A leucine on a loop of the target, a GINS subunit domain-containing protein from a Candidatus Lokiarchaeota archaeon, is the landmark of this site: both the second and third helices of the 65-residue starting minibinder rest against it. Nothing here is measured, and all structures and binding effects are computational predictions.

Target sequence: MIKIQDSLKDSLERINIIYQNNEISATCIKDHKEFSILNKTIGPFKKGKNYRLKFFVAAPLLKHNILKINTKEKCDNIDVQRYAVNELNDQQLKIPEGKFFLNKIKEFKVFTEKEVNEGNKPKLMLDNYISYMSNLIDIRLLKLLKLAKTEITPNEERKLTESERFIVKKISRLLKSWRSFFLNNEK

Starting binder: RISPATLYRRVRSIFNSVVIDDDDDFKKVLKALSGKDPETQIIILDIIRFLLRYRRFEEREREEE

In silico complex, binder last:
Amino acid sequence: MIKIQDSLKDSLERINIIYQNNEISATCIKDHKEFSILNKTIGPFKKGKNYRLKFFVAAPLLKHNILKINTKEKCDNIDVQRYAVNELNDQQLKIPEGKFFLNKIKEFKVFTEKEVNEGNKPKLMLDNYISYMSNLIDIRLLKLLKLAKTEITPNEERKLTESERFIVKKISRLLKSWRSFFLNNEK
Amino acid sequence: RISPATLYRRVRSIFNSVVIDDDDDFKKVLKALSGKDPETQIIILDIIRFLLRYRRFEEREREEE
């Protein structure tokens, strides 16, 4: 239904906006003067110093080679491959690195794109990023469908990202209504 | 170098895309872009795009209450 599709997209976008307000760690690689935006002061940035910045601030600075991503935050095609393979090899959902794990993978694609566009990585690495991300999403979705058929326990909930917590509740409601219609002796 | 007319159009486009007609904030954004190098101007525009989407998100949450 058009209405269901719009509500889902809006809710997933809201979760992604919340993710972009989360901080990431980055290291300054080029001095940059401070600037102000709508009552917010950003910088100054001094080469060699570490900063924790909200992702939506950090991302443009990363794109323009003012900051670089710290090793602890790294997420490239090799990392996404590892996530997809590990998820495939386990019958149960793997506990994600954080509640915005899928949002991070979604947003970090642009940094692999940047490396390809700058000639630092072959295009194949971006193609692999996209392919492994798709595999990861699909593998986890199949496991979510199994959970959606039953009551989800607190232990199972901690294996879900925020976006997955949202969609599994929607799927569970649909499945419950479908079963109730066919199994219900009332009208 | 990005012309003042181009900056005005880019900022107007961003404000229109999130349906925000705050003249004070519009002028503040233009002031923040003034006198900056083109790299910094692009960084500011990217950040503003998100800040206005975030404000729109908060406004919709209040209206849905």

That leucine is target L38. Binder helix 3 also covers a hydrophobic patch that includes target F35, I37, F56 and P60, then runs past I17 to the charged D10 and R14. Each mutant is made from the best design so far, called the reference, and compared with it.

The first change to the binder is A32Q, on helix 2, where the alanine only grazes target S36. The predicted outcome for binding is an improvement, and Q32 is carried forward. The glutamine lies against target S36 and I37 and hydrogen bonds to the backbone of L38, so it probably helps by spanning a gap that alanine cannot. Binder K28 also gains a hydrogen bond to target N39, and binder E61 a salt bridge to target R14.

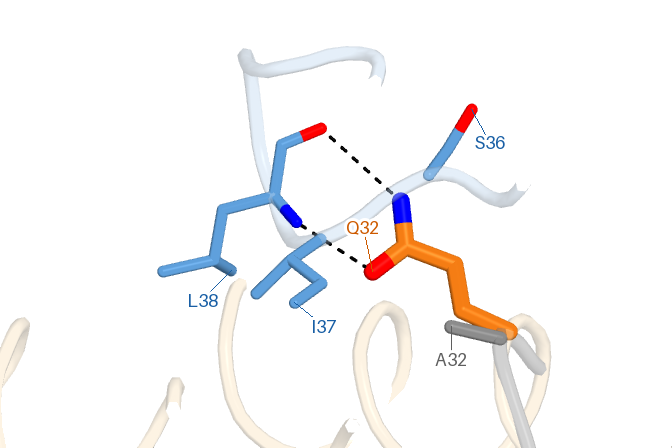
A32Q beside target S36, I37 and L38, with the old side chain in gray, the new one in orange and target residues in blue. Each close-up shows one of several predicted models, with close polar atoms joined by dashes; the text follows the consensus of the predictions, so the two can differ.

On helix 3, binder F50 touches target I17, Q20 and F56, while binder L51 touches I37, K40 and F56. Following F50M/L51A, the target is expected to be bound about as well as by the reference, which stays. M50 keeps Q20 and F56, and A51 keeps only F56. The full bulk of this pair appears dispensable.

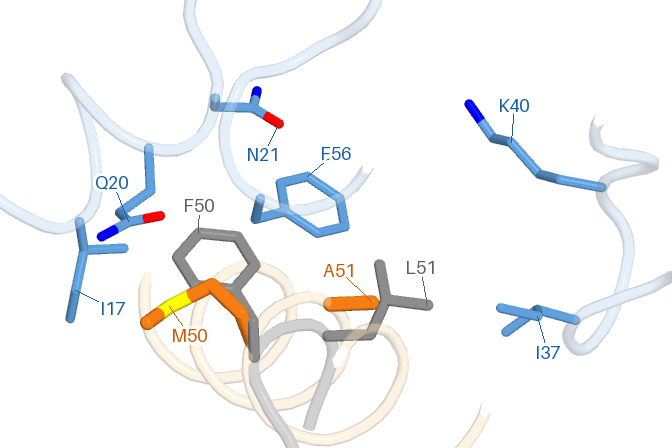
F50M/L51A with target I17, Q20, N21, I37, K40 and F56.

Consider V29A, at a helix 2 valine that rests on target L38. Relative to the reference, predicted affinity is lowered, so the valine stays. Alanine hardly reaches L38, and binder I48 and I47 lose their contacts with target L38 and I42, respectively. The branched valine likely supports the packing of both helices here.

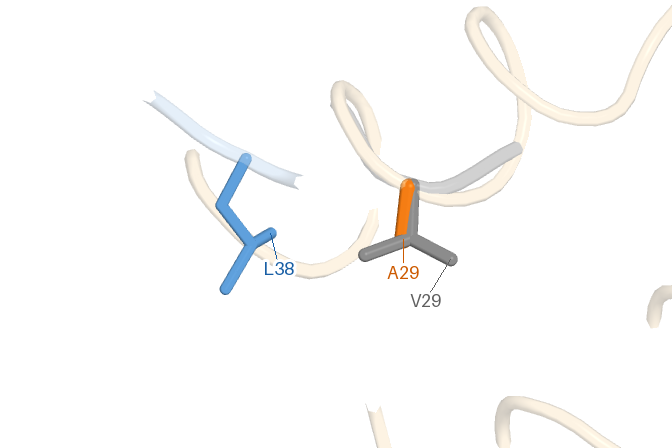
V29A next to target L38.

The E61D change shortens an acid near the end of helix 3 that pairs with target R14. It spares modelled affinity without improving it, and is not kept. Aspartate still forms the salt bridge, which may be why little changes, even though binder I47 loses target I42 and binder L51 loses target K40.

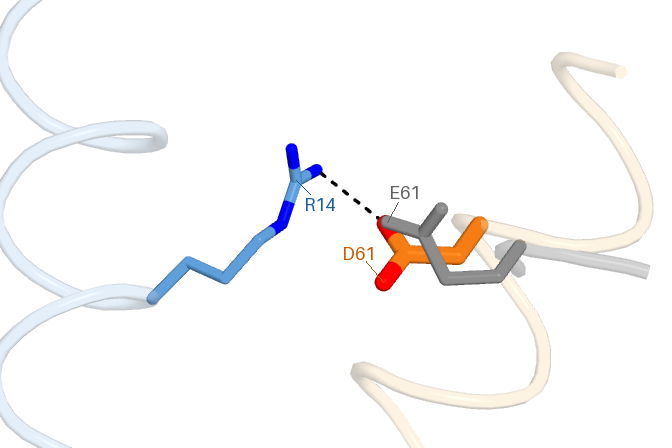
E61D next to target R14.

The next mutant, F50H/E61G, replaces both the ring lying on target I17, Q20 and F56 and the acid paired with target R14. The computed outcome is essentially no change, and the reference stands. Histidine keeps those packing partners and adds hydrogen bonds to target Q20 and N21, while glycine gives up the salt bridge. A gain could be cancelling a loss, or both effects could be small.

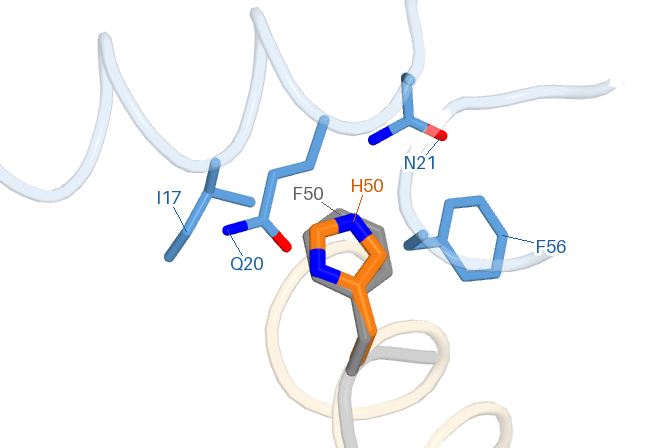
F50H among target I17, Q20, N21 and F56.

Binder K28, on helix 2, leans on target L38 and hydrogen bonds to N39. Following K28Q/F50V, which also takes the ring off target I17, Q20 and F56, binding is predicted to match the reference, and neither change is adopted. Q28 stays on L38 and bonds to its backbone instead of to N39, plausibly an even trade. V50 retains Q20 and F56 but loses I17.

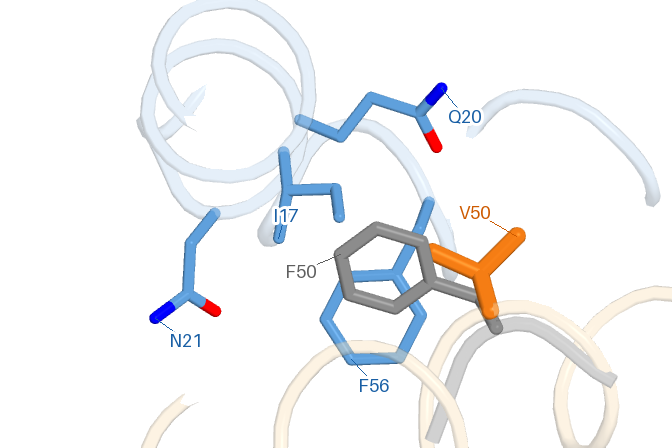
F50V among target I17, Q20, N21 and F56.

Now take K28Q alone, replacing the lysine that meets target L38 and N39. Predicted affinity is neither raised nor lowered, so K28 remains. Glutamine again touches L38 and bonds to its backbone, which suggests that the positive charge is not needed here.

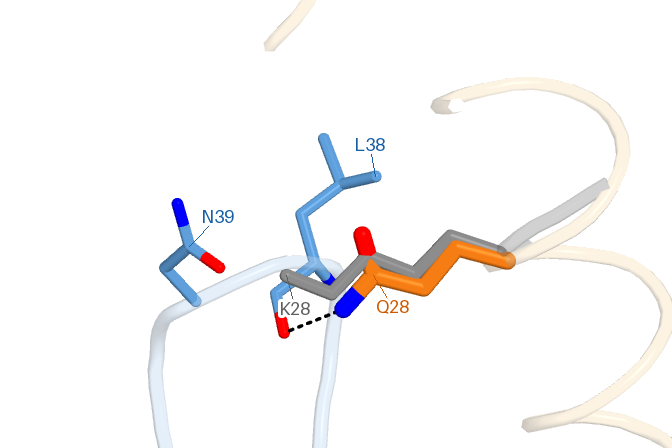
K28Q beside target L38 and N39.

The I42Y change puts an aromatic ring on helix 3 where isoleucine sits against target H64. It leaves computed affinity about where it was and is not retained. Tyrosine only brushes H64, so this contact probably contributes little.

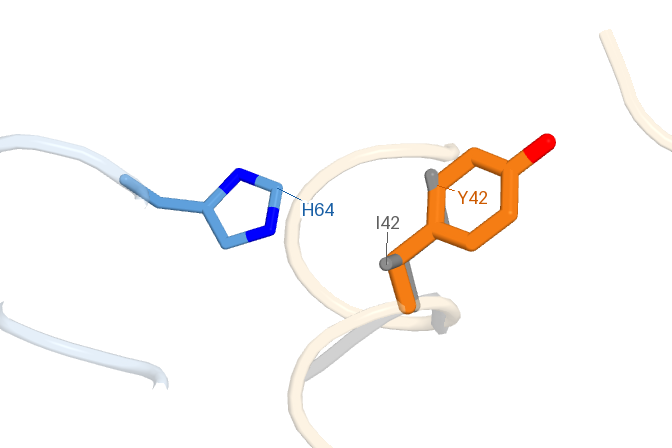
I42Y next to target H64.

Another pair of changes is K36E/L52V. Binder K36, in the loop between helices 2 and 3, skims target F35, and binder L52 on helix 3 skims target L38. The predicted result is a decline, and both are dropped. E36 still skims F35, V52 has no steady contact, and binder I47 and L51 lose target I42 and K40, respectively. Such faint direct contacts do not explain the decline, and either change could be responsible.

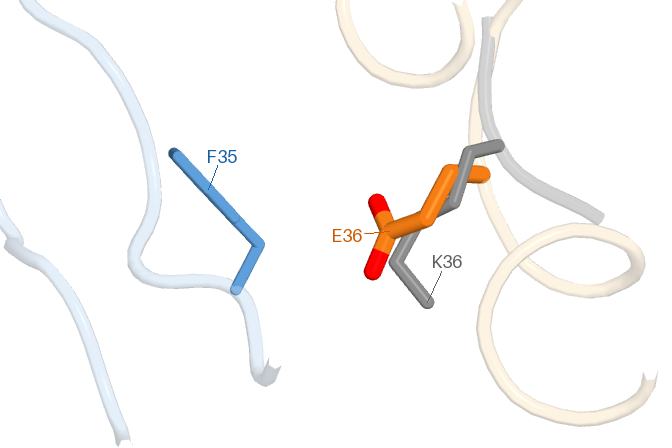
K36E next to target F35.

Following F50V alone, which removes the ring from target I17, Q20 and F56, the target is expected to be bound as well as before, and the reference is unchanged. Valine keeps Q20 and F56. Along with the methionine and histidine mutants, this suggests that the position does not require a large ring.

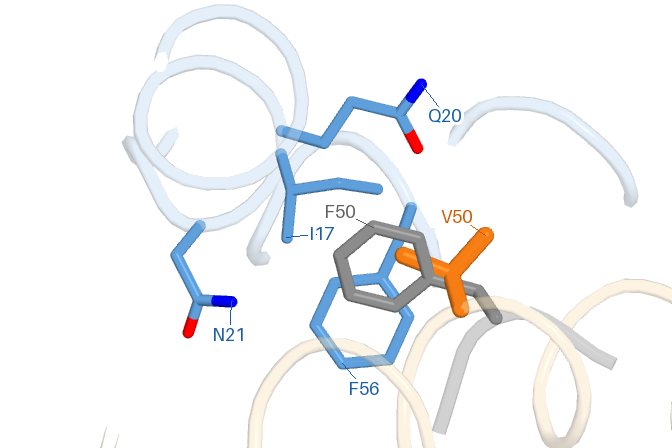
F50V with target I17, Q20, N21 and F56.

Consider I44M/I48L, a turn apart on helix 3, where binder I44 contacts target F35 and I37 and binder I48 contacts I37 and L38. Predicted affinity is raised, and this mutant becomes the reference. Both new residues keep the same partners, but binder V29 gains target I37 and binder L51 gains L38, while binder I43 loses F35. Replacing two beta-branched side chains may let the helices settle more closely around I37 and L38, though neither change can be credited alone.

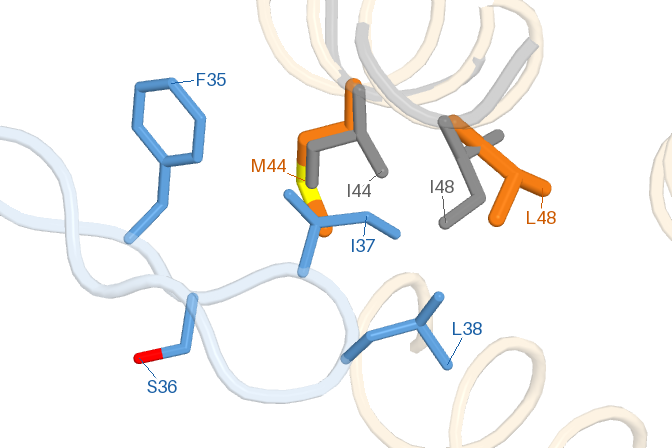
I44M/I48L against target F35, S36, I37 and L38.

The Q32W/F50L mutant replaces the glutamine that touches target I37 and bonds to the L38 backbone, along with the ring on target I17, Q20 and F56. It severely compromises predicted affinity and is discarded. W32 lies on I37 and L38 without the hydrogen bond, and L50 keeps only F56. Binder K28 loses target L38 and N39 and binder V29 loses I37, although binder I47 and L52 pick up target P60 and L38. Since position 50 has tolerated other residues, the likelier cause is tryptophan displacing helix 2, but neither change is tested alone.

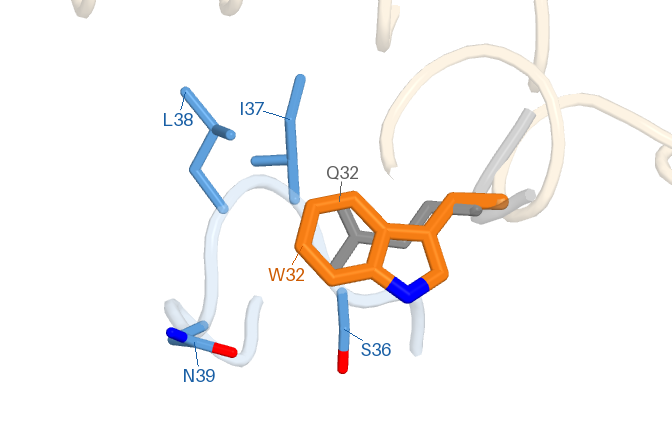
Q32W beside target S36, I37, L38 and N39.

E61D is now made in the current reference, where the glutamate makes only glancing contact with target R14. The modelled outcome is no appreciable change, so it is set aside. D61 forms a salt bridge to R14 as binder E64 loses its own, so one acid seems simply to stand in for the other.

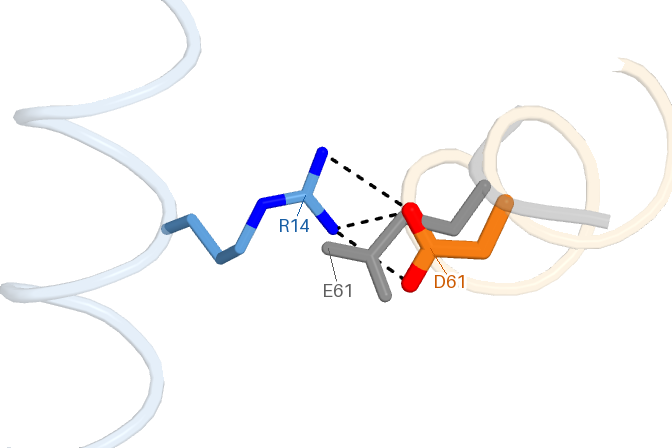
E61D with target R14.

On helix 3, binder L48 sits on target I37 and L38, and binder R55 just reaches L38. Following L48M/R55V, the target is predicted to be bound far more weakly than by the reference, which is kept. M48 holds only I37, and V55 makes no lasting contact. Binder V29 also loses target I37, and binder L51 loses L38. Looser packing around these two target residues is a plausible cause, but the blame cannot be divided between the changes.

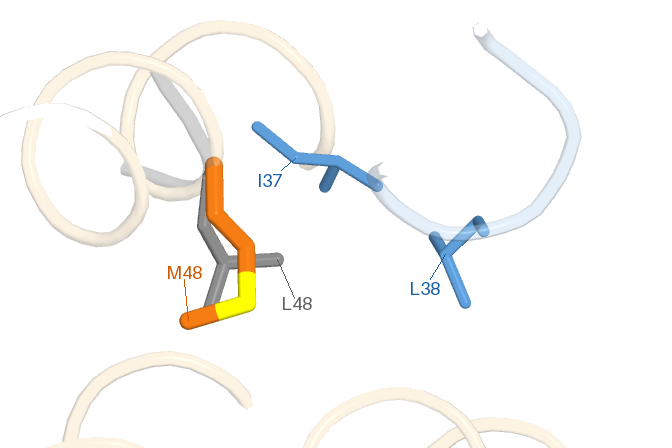
L48M against target I37 and L38.

Take E64Y, at the tip of helix 3, where glutamate forms a salt bridge with target R14. Computed affinity is about level with the reference, and E64 stays. Tyrosine rests on target I4 instead, so either that contact compensates or the exposed salt bridge is worth little.

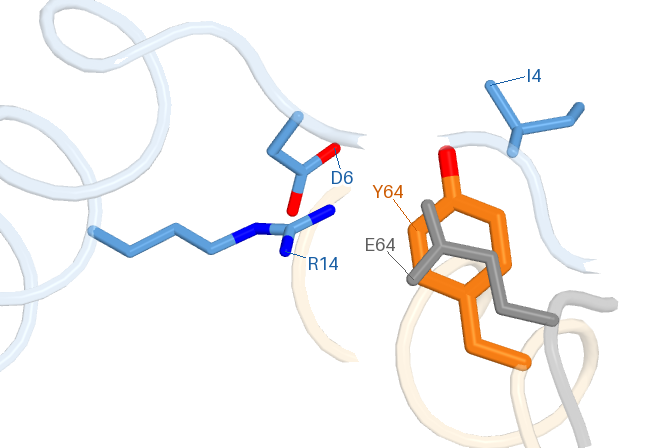
E64Y with target I4, D6 and R14.

The K28M/D46E mutant alters the helix 2 lysine on target L38 and N39 and a helix 3 aspartate on target P60. It preserves predicted affinity and is not carried forward. M28 keeps L38 but lacks the hydrogen bond, while E46 keeps P60 and adds a salt bridge to target K63. These polar effects may offset each other, or both may be minor.

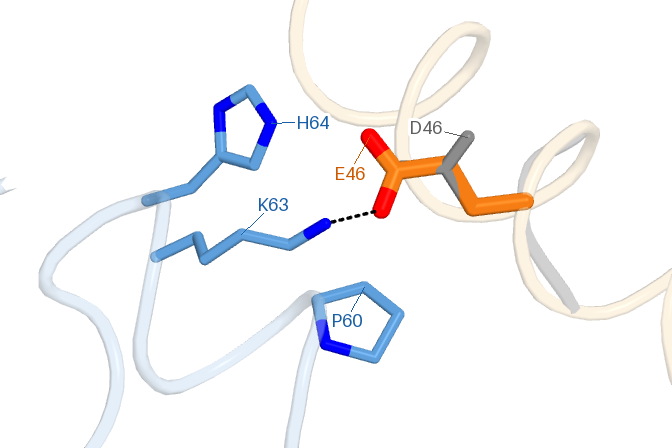
D46E near target P60, K63 and H64.

The binder next receives Y54Q/E61D, both on helix 3, where the tyrosine lies on target I17 and the glutamate grazes target R14. The predicted outcome is an improvement, and both are kept. Q54 stays on I17 and adds a hydrogen bond to target N21, while D61 takes over the R14 salt bridge from binder E64. Binder R53 leaves I17 to pair with target E13, and binder I43 and I47 gain target F35 and P60, respectively. Because E61D alone is neutral in the same reference, Y54Q appears to make the difference, perhaps because its amide suits this partly polar surface. Whether it needs D61 alongside is untested.

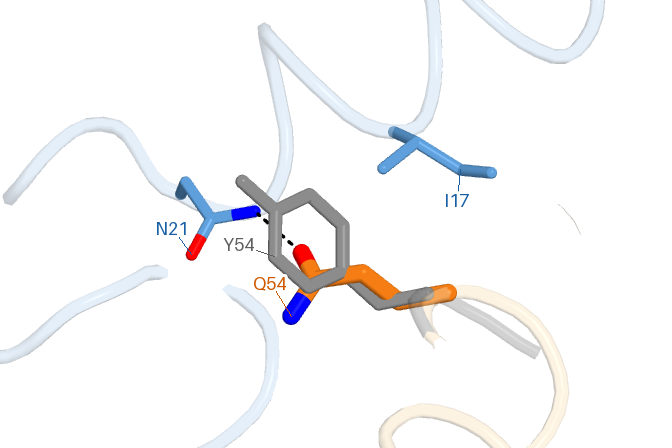
Y54Q beside target I17 and N21.

The best design overall is therefore A32Q/I44M/I48L/Y54Q/E61D. It is predicted to bind far better than the starting binder, with a confidently modelled interface.

Final binder: RISPATLYRRVRSIFNSVVIDDDDDFKKVLKQLSGKDPETQIIMLDILRFLLRQRRFEERDREEE

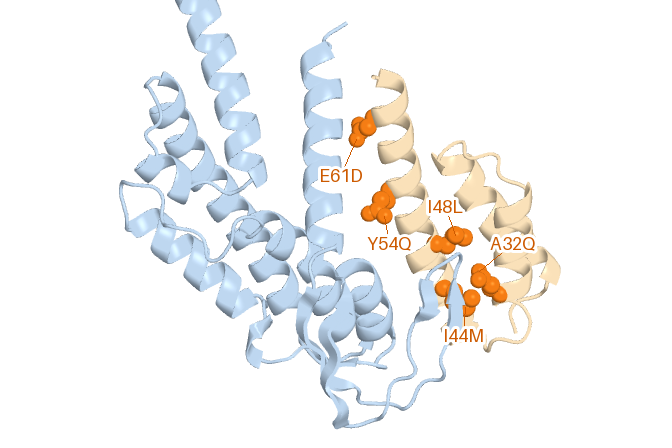
The final complex, with the target in pale blue, the binder in pale orange and side chains that differ from the start as orange spheres.

For this target, the predictions chiefly favor a close fit around its I37 and L38. On the binder, that means valine rather than alanine at 29, a glutamine at 32 that can reach the loop backbone, and methionine at 44 together with leucine at 48. Binder I43 and I47 cover the neighboring hydrophobic patch, though neither is varied. Farther along, the favored pairing is glutamine at 54, facing target I17 and N21, with aspartate at 61, facing target R14.

Binder positions 28, 42, 50, 61 and 64 each tolerate a single substitution, and an extra hydrogen bond or salt bridge does not reliably improve predicted binding. What the predictions disfavor is shrinking V29, the K36E/L52V pair and, most strongly, combinations such as Q32W/F50L and L48M/R55V that disturb the packing around target I37 and L38.